The target was a nuclear transport factor 2 family protein from Bacteroidota, with the sequence: MKKMAVVAFMLCCLCSFAQKDVKGDLKTVSNIMSAQSLAWNNGDLRGFMSFYWNSDSLKFIGSKGITYGWQKTLDNYIKGYPDKAAMGILKFTILSSEQLSKTSIYIIGKWELDKEKPVGGHFTLLWKKIDNKWVIIADHTS

The starting binder was a nanobody (VHH) of 113 residues, with the sequence: DVQLVESGGGLVQPGGSLRLSCAASESTFSKNTMAWYRQGPGEQRELVAVIFSSGSTYYADSVKGRFTISRDNAKNMVYLLMSNLRPEDTAVYYCNRIDYTPWGQGTQVTVSS

Structure prediction before any mutation:
Amino acid sequence: MKKMAVVAFMLCCLCSFAQKDVKGDLKTVSNIMSAQSLAWNNGDLRGFMSFYWNSDSLKFIGSKGITYGWQKTLDNYIKGYPDKAAMGILKFTILSSEQLSKTSIYIIGKWELDKEKPVGGHFTLLWKKIDNKWVIIADHTS
Amino acid sequence: DVQLVESGGGLVQPGGSLRLSCAASESTFSKNTMAWYRQGPGEQRELVAVIFSSGSTYYADSVKGRFTISRDNAKNMVYLLMSNLRPEDTAVYYCNRIDYTPWGQGTQVTVSS
């Protein structure tokens, strides 16, 4: 009984560790997106951008076409949102989240900015696990 | 891989206080956006508090006004001060950089009369 209970606990712990990694990834990405909205709502565009892939290969697709690179994407956000009134209060709604592989997650969502003239739209995000960190490598926002 | 060590948990009566500590083996790790999570028996790990590199903080509604996240960048430490503890705060508490996937062992907090 006690020896079998110890073995059962050891096996359960090993299973728990394996399941924790796989099942936790979608929650990790959801938590990051919550943190992104909090950064935005405190006027912190660099904090918002910190979860994007810091690479010249980052792809951001908006109404004016595609932007390549982390720095240019940040520069465009700074230009488009020069103060807190322009930024408004951001809310994300995740409509679909799908883990495509151990290292890839696909998110479909809706964004809203609460401000004098409210605006909103939809987005897709491709997330990748790079160096044990989940980052956005492609963002298509309409 | 970065090693995360949570400490400061224990047994405490309802209404009591505890301060949890979090250390990372890499000296700049805890200067990023850091979070505390908790996982109760049979539950999923849930976000409790966040501290951004800017210093801004966020708290889950269930702990707002009772918990305070802070950090000491000189010591590479992140803290969670828990006040007015309730039985429902009983959980294993974990710290992590919000975008990092590996987890530490956590620290057990038990609130019981």

The site was largely helical. It combined nonpolar target residues (I32, A35, L38, A39 and F51) with polar ones (D25, T28, N31, N42 and the loop residue D44), and extended to N132, K133 and W134, where a loop entered a strand. Both chains were numbered sequentially, without an antibody numbering scheme.

In the starting nanobody, T33 of CDR1 rested on target F51. In CDR2, F52 lay against target A35 and A39, Y58 met target L38, and S54 formed a hydrogen bond to target D44. CDR3 residues I98 to T101 covered target N31, I32, F51 and N132 to W134, and framework D1 formed a hydrogen bond to target N132.

Nothing was measured in a laboratory: the structures were predicted, and each effect was judged from the model's assessment of the interface. Every mutant was built on the running best, initially the starting design, and compared with it.

The combination of S56Y, D99V and P102L was computed to be unfavorable. Binder D99 had lain against target I32, F51 and K133 and shared a backbone hydrogen bond with W134, whereas binder S56 only grazed target N42 and P102 had no consistent partner. The mutant could not be placed reliably on the target. D99V altered the most engaged residue and was the likeliest cause, although it was not tested alone.

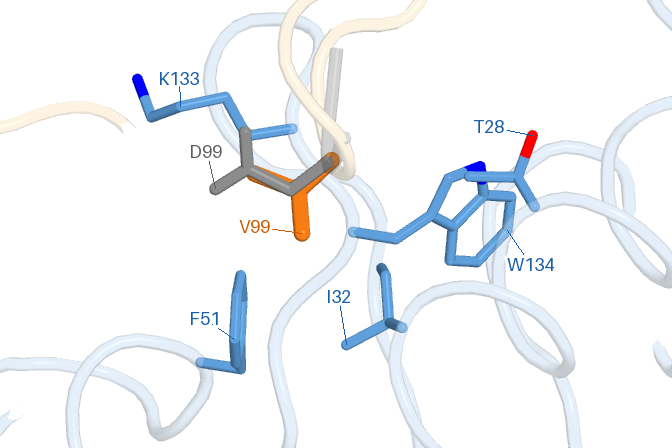
D99V is overlaid on the earlier pose near target I32, F51, K133 and W134, with the old side chain in gray, the new one in orange and target residues in blue. In every panel, a dashed line is a polar contact in that particular model; a bond that most other predictions lack is treated as absent in the text.

A mutant carrying K31N, S53P and I98V was a better predicted binder. In CDR3, the shorter valine kept the contact with target F51 and exchanged target N31 for I32, plausibly a better partner for a nonpolar side chain. In CDR1, the new asparagine brushed target K133, and neighboring binder N32 gained a hydrogen bond to that lysine. Binder position 53 made no lasting contact before or after. No single substitution could be credited, and all three entered the running best.

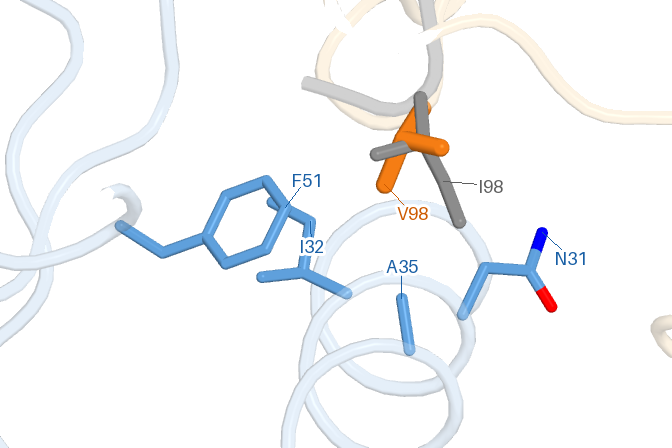
I98V is shown with target N31, I32, A35 and F51.

Pairing the reversion V98I with D99V greatly reduced predicted binding. Both replaced residues had leaned on target I32, with V98 also reaching target F51 and D99 target K133, and no dependable pose was found for the mutant. Because isoleucine had been accommodated in the starting design, suspicion again fell on D99V, which removed a negative charge beside a lysine.

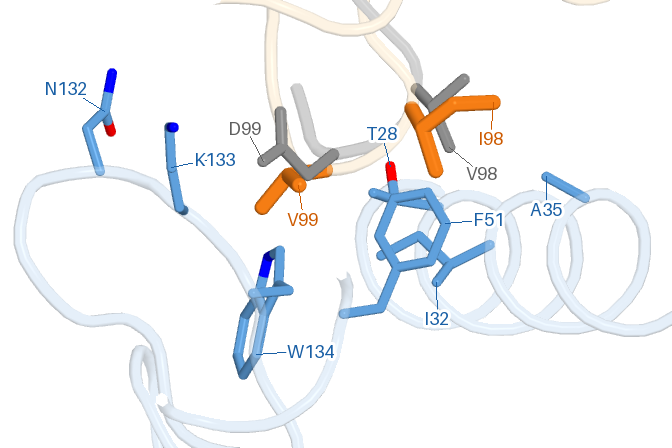
V98I and D99V are superimposed on the earlier pose, near target I32, F51 and K133.

Together, T33I, V50A and Y58V were computed to be strongly unfavorable. In the running best, binder Y58 spanned target L38, A39, N42 and D44 and formed a hydrogen bond to D44, while binder T33 sat on target F51 and V50 skimmed target L38. Valine has neither the reach nor the hydroxyl of tyrosine, which may have mattered, but the mutant's position was uncertain and the three effects could not be separated.

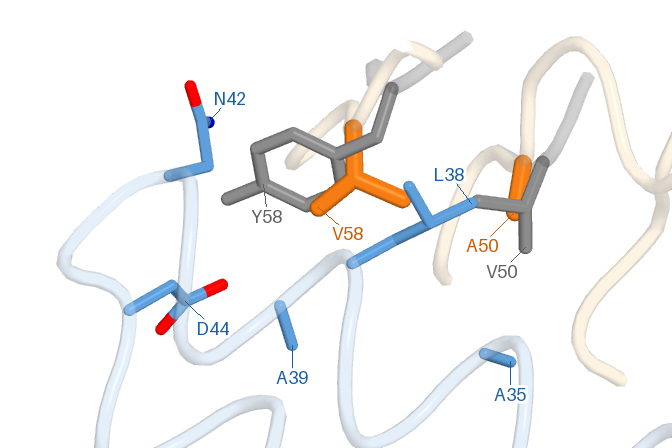
Y58V and V50A are shown with target A35, L38, A39, N42 and D44.

The single substitution S56A was expected to enhance affinity, and it was carried forward. This CDR2 residue made only glancing contact with target D44, whether serine or alanine. The hydroxyl thus appeared dispensable, but the contacts did not explain why removing it helped.

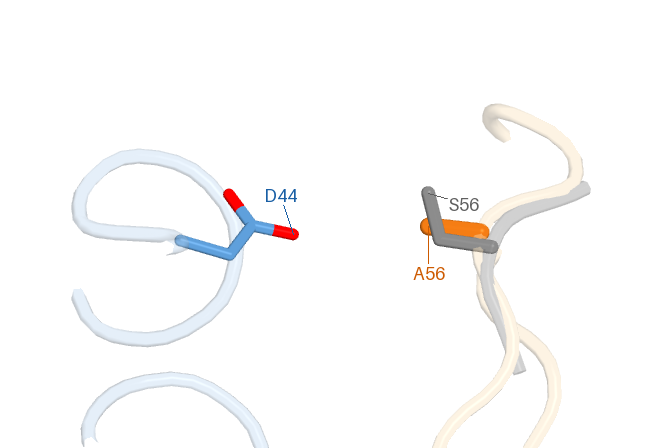
S56A is shown beside target D44.

V50I gave a much poorer predicted binder. The added methyl group turned a light touch on target L38 into firm packing, but other contacts disappeared: the hydrogen bonds from binder N32 to target K133 and from binder T101 to target D25, and the packing of binder F52 on target A39. Extra bulk at this CDR2 position probably disturbed the seating of all three loops, so that a local gain came at a wider cost.

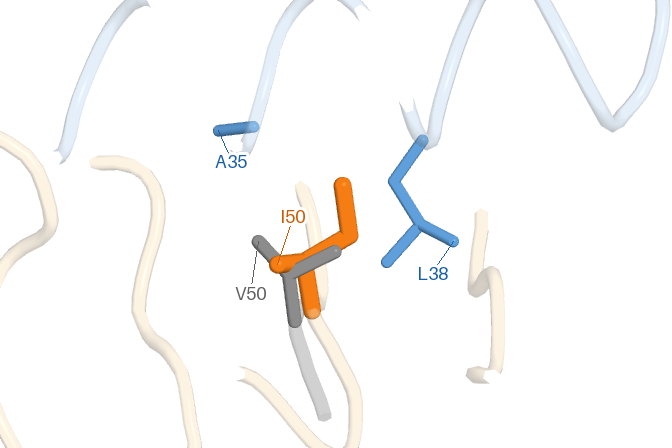
V50I is shown with target A35 and L38.

Predicted binding fell sharply with the combination of F52S, Y58W and D99E. Binder F52 had covered target A39, G47 and F51, a surface that a small polar serine would be unlikely to fill. The other substitutions enlarged the ring facing target L38 to D44 and lengthened the acid beside target I32 and K133. With no trustworthy pose for the mutant, any of them could have been responsible.

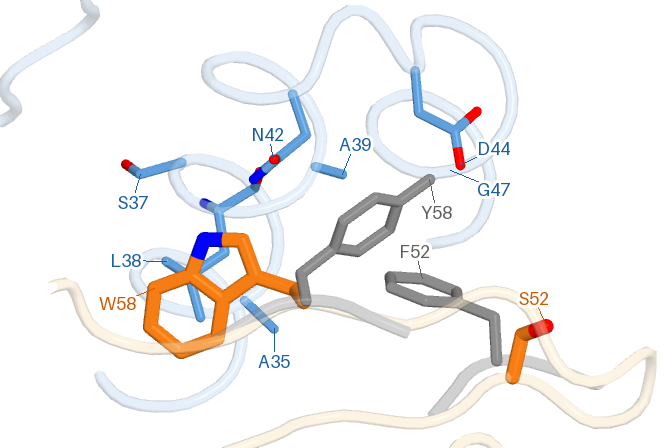
Y58W and F52S are overlaid on the earlier pose, near target L38, A39, N42, D44 and G47.

T57A with R97Y was computed to be favorable, and both joined the running best. Binder R97, in CDR3, had donated a hydrogen bond to the backbone of target N132, whereas the tyrosine had no persistent contact with the target. Neither did threonine or alanine at binder position 57. The contacts left the gain unexplained, although they showed that this hydrogen bond could be given up.

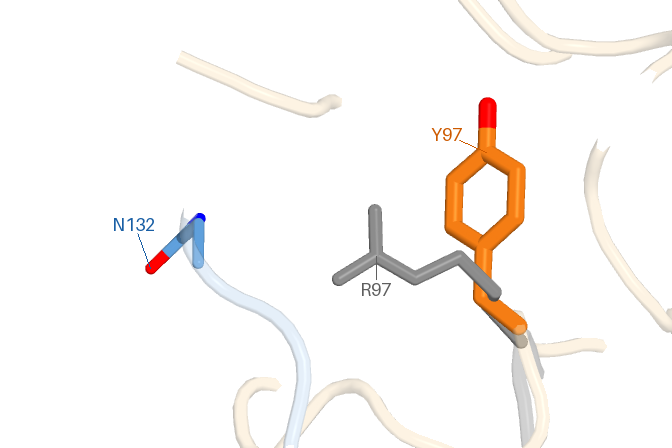
R97Y is shown with target N132.

Y59D left predicted binding essentially unchanged and was not retained. Tyrosine and aspartate alike only brushed target L38. Tolerance of so large a change in size and charge suggested that this CDR2 side chain contributed little to the interface.

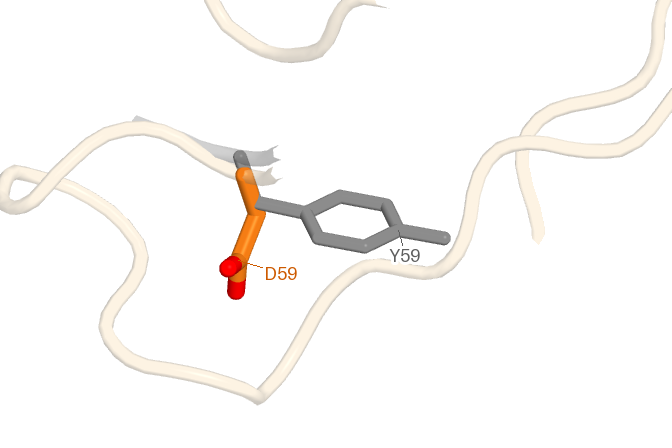
Y59D is shown with no target residue near enough to be drawn.

At the adjacent position, Y58L was expected to reduce affinity substantially. Leucine preserved the packing on target L38 and A39 but lost the contacts with N42 and D44, including the hydrogen bond. Binder T101 also lost its hydrogen bond to target T28. Nonpolar contact alone therefore seemed insufficient here, where tyrosine supplied both a ring for the helix surface and a hydroxyl for the acidic loop residue beyond it.

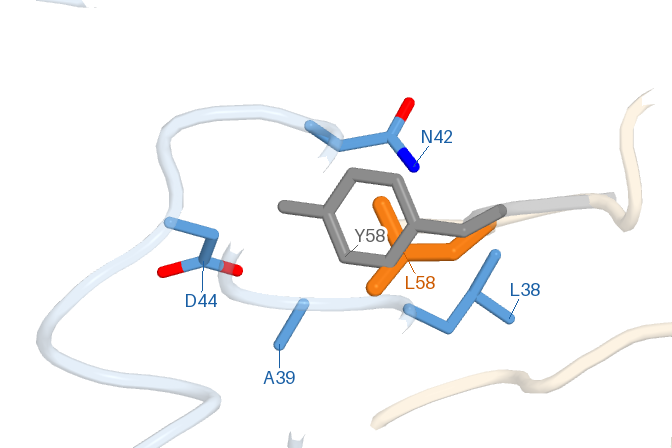
Y58L is shown with target L38, A39, N42 and D44.

The mutant with N32D, V50I and V98L was a far poorer predicted binder. Binder D32 formed a salt bridge with target K133, and L98 reached target N31 as well as I32 and F51, but the nanobody moved on the site. Although binder F52 and D99 gained contacts, framework Y37 left target N31 and framework L47 left target S34 and L38. V50I, already unfavorable alone, may have accounted for much of the loss, so the value of the salt bridge remained unknown.

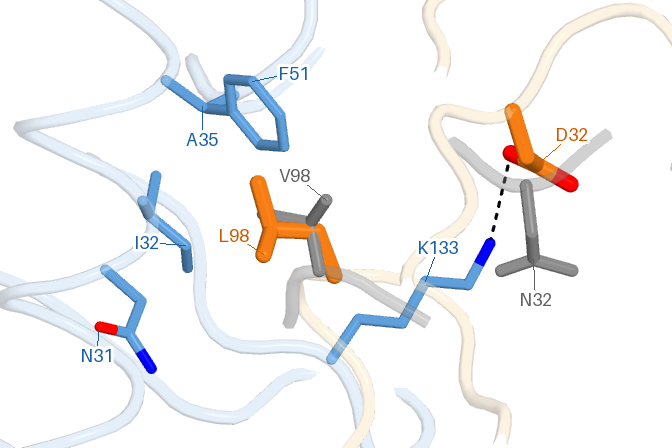
V98L and N32D are shown with target N31, I32, A35, F51 and K133.

T33D, in CDR1, was computed to be highly unfavorable. Threonine had rested on the ring of target F51, and with aspartate the model found no convincing arrangement of the complex. A likely reason was that a carboxylate is costly to remove from water and gains little from an aromatic surface, which the methyl group of threonine can cover.

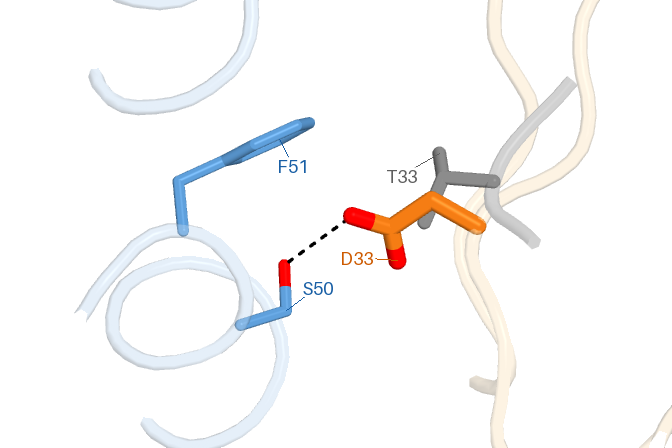
T33D is shown with target S50 and F51.

With T101I, predicted binding was markedly reduced. This CDR3 threonine had lain against target G24 and formed hydrogen bonds to D25 and T28. Isoleucine, which has no hydroxyl, was instead found against target K129, N132, K133 and W134, with a backbone hydrogen bond to N132. These new contacts apparently could not replace the polar attachment to the helix.

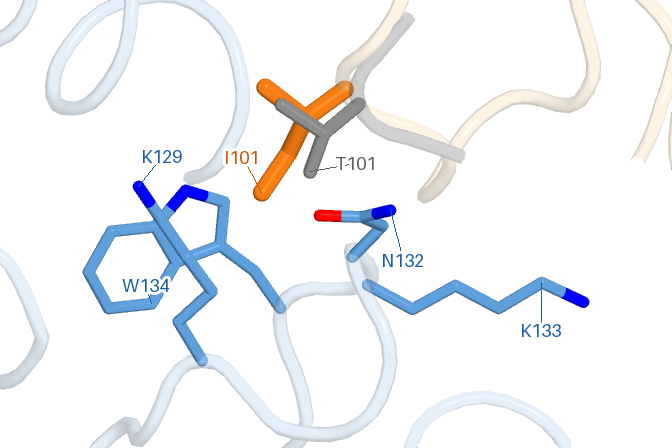
T101I is shown near target K129, N132, K133 and W134, with the old binder overlaid on the new pose.

The CDR1 substitution N31P was computed to be roughly neutral, and the running best kept its asparagine. Both residues made only slight contact with target K133. The position appeared to tolerate the loss of an amide as well as the backbone restriction imposed by proline.

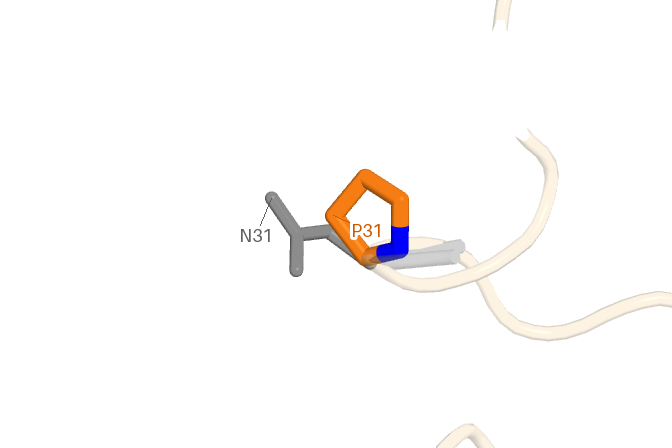
N31P is shown with the old binder overlaid on the new pose and no target residue within drawing distance.

T33R combined with Y100P was expected to reduce affinity greatly. Binder T33 had covered part of target F51, while Y100 only skimmed target T28 and N132, and the mutant had no reliable placement. A long, charged arginine may have suited F51 as poorly as aspartate had, but proline could also have distorted CDR3.

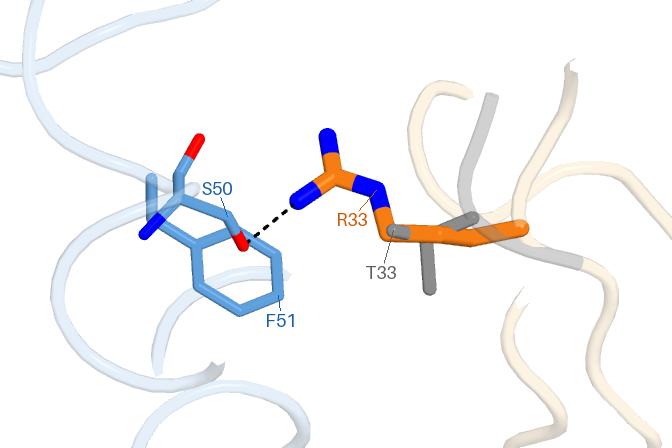
T33R is shown with target S50 and F51.

Y58D and V98A together produced a much poorer predicted binder. The aspartate still touched the target residues that tyrosine had, but it replaced a hydrogen bond to target D44 with a close approach of two negative charges. The alanine kept target F51 and lost I32. Elsewhere, new contacts, including backbone hydrogen bonds to target K133 and N42, came with lost packing by binder Y37, F52 and D99. Charge repulsion and an underfilled nonpolar patch were both plausible causes.

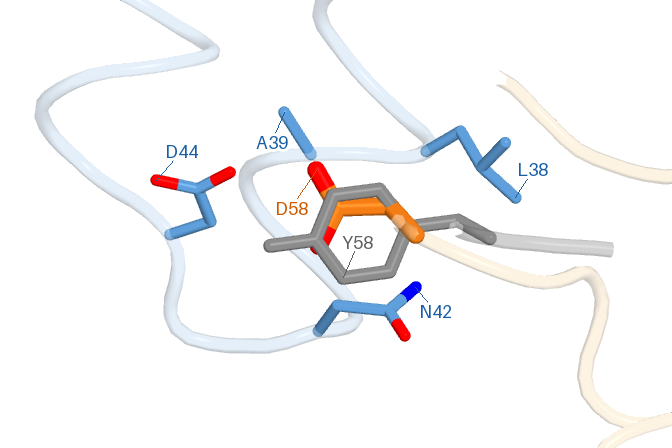
Y58D is shown with target L38, A39, N42 and D44.

The set of V50T, Y58F and Y100G was computed to be strongly unfavorable. Phenylalanine lacked the hydroxyl for target D44, threonine brought a polar group to a position bordering target A35 and L38, and glycine may have loosened CDR3. The result was consistent with a need for tyrosine at binder position 58, but it did not isolate that effect, and the mutant's pose was too uncertain to interpret.

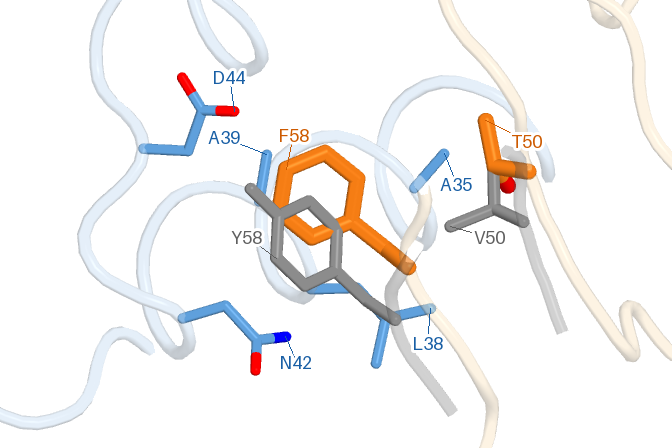
Y58F and V50T are shown with target A35, L38, A39, N42 and D44.

For Y100T, predicted binding was about the same, and the substitution was not kept. Whereas tyrosine had only grazed target T28 and N132, threonine formed hydrogen bonds to the backbone and side chain of N132. These brought no evident benefit, perhaps because they merely replaced bonds to water.

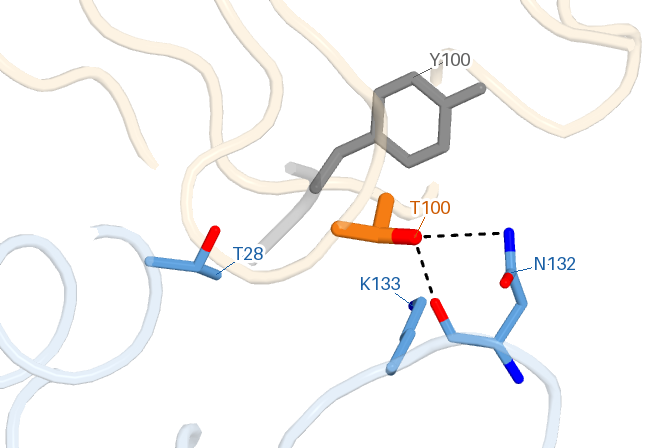
Y100T is shown with target T28, N132 and K133.

The best design overall carried K31N, S53P, S56A, T57A, R97Y and I98V. It was a far better predicted binder than the starting nanobody, and its interface was modelled with confidence.

Its sequence was: DVQLVESGGGLVQPGGSLRLSCAASESTFSNNTMAWYRQGPGEQRELVAVIFPSGAAYYADSVKGRFTISRDNAKNMVYLLMSNLRPEDTAVYYCNYVDYTPWGQGTQVTVSS

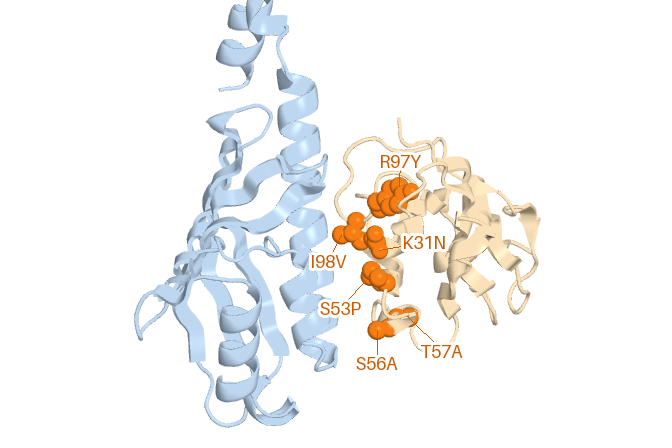
The whole final complex is shown with the target in pale blue, the binder in pale orange and the side chains that differ from the start as orange spheres.

Overall, the predictions favored a binder that fitted closely over the nonpolar helical surface and made polar contacts around it. In CDR2, this meant tyrosine at position 58, reaching from target L38 and A39 to D44, and nothing bulkier than valine at position 50. Threonine was preferred at binder position 33, against target F51, and at position 101, where it formed hydrogen bonds to target D25 and T28. Less direct evidence, from combined substitutions, supported an aromatic F52 over target A39, G47 and F51, a compact nonpolar V98 on target I32 and F51, and D99 beside target K133. Binder N32, bonded to that lysine, and framework Y37 and L47, lying along the helix, completed the interface.

The predictions argued against charge next to target F51, an acid facing target D44, and nonpolar replacements for binder Y58 or T101. Binder positions 31, 59 and 100 each tolerated a substantial change without benefit. The computed gains came with a subtle trimming at position 98 and with substitutions at lightly engaged positions, whereas new contacts were not favored when they came at the expense of established ones.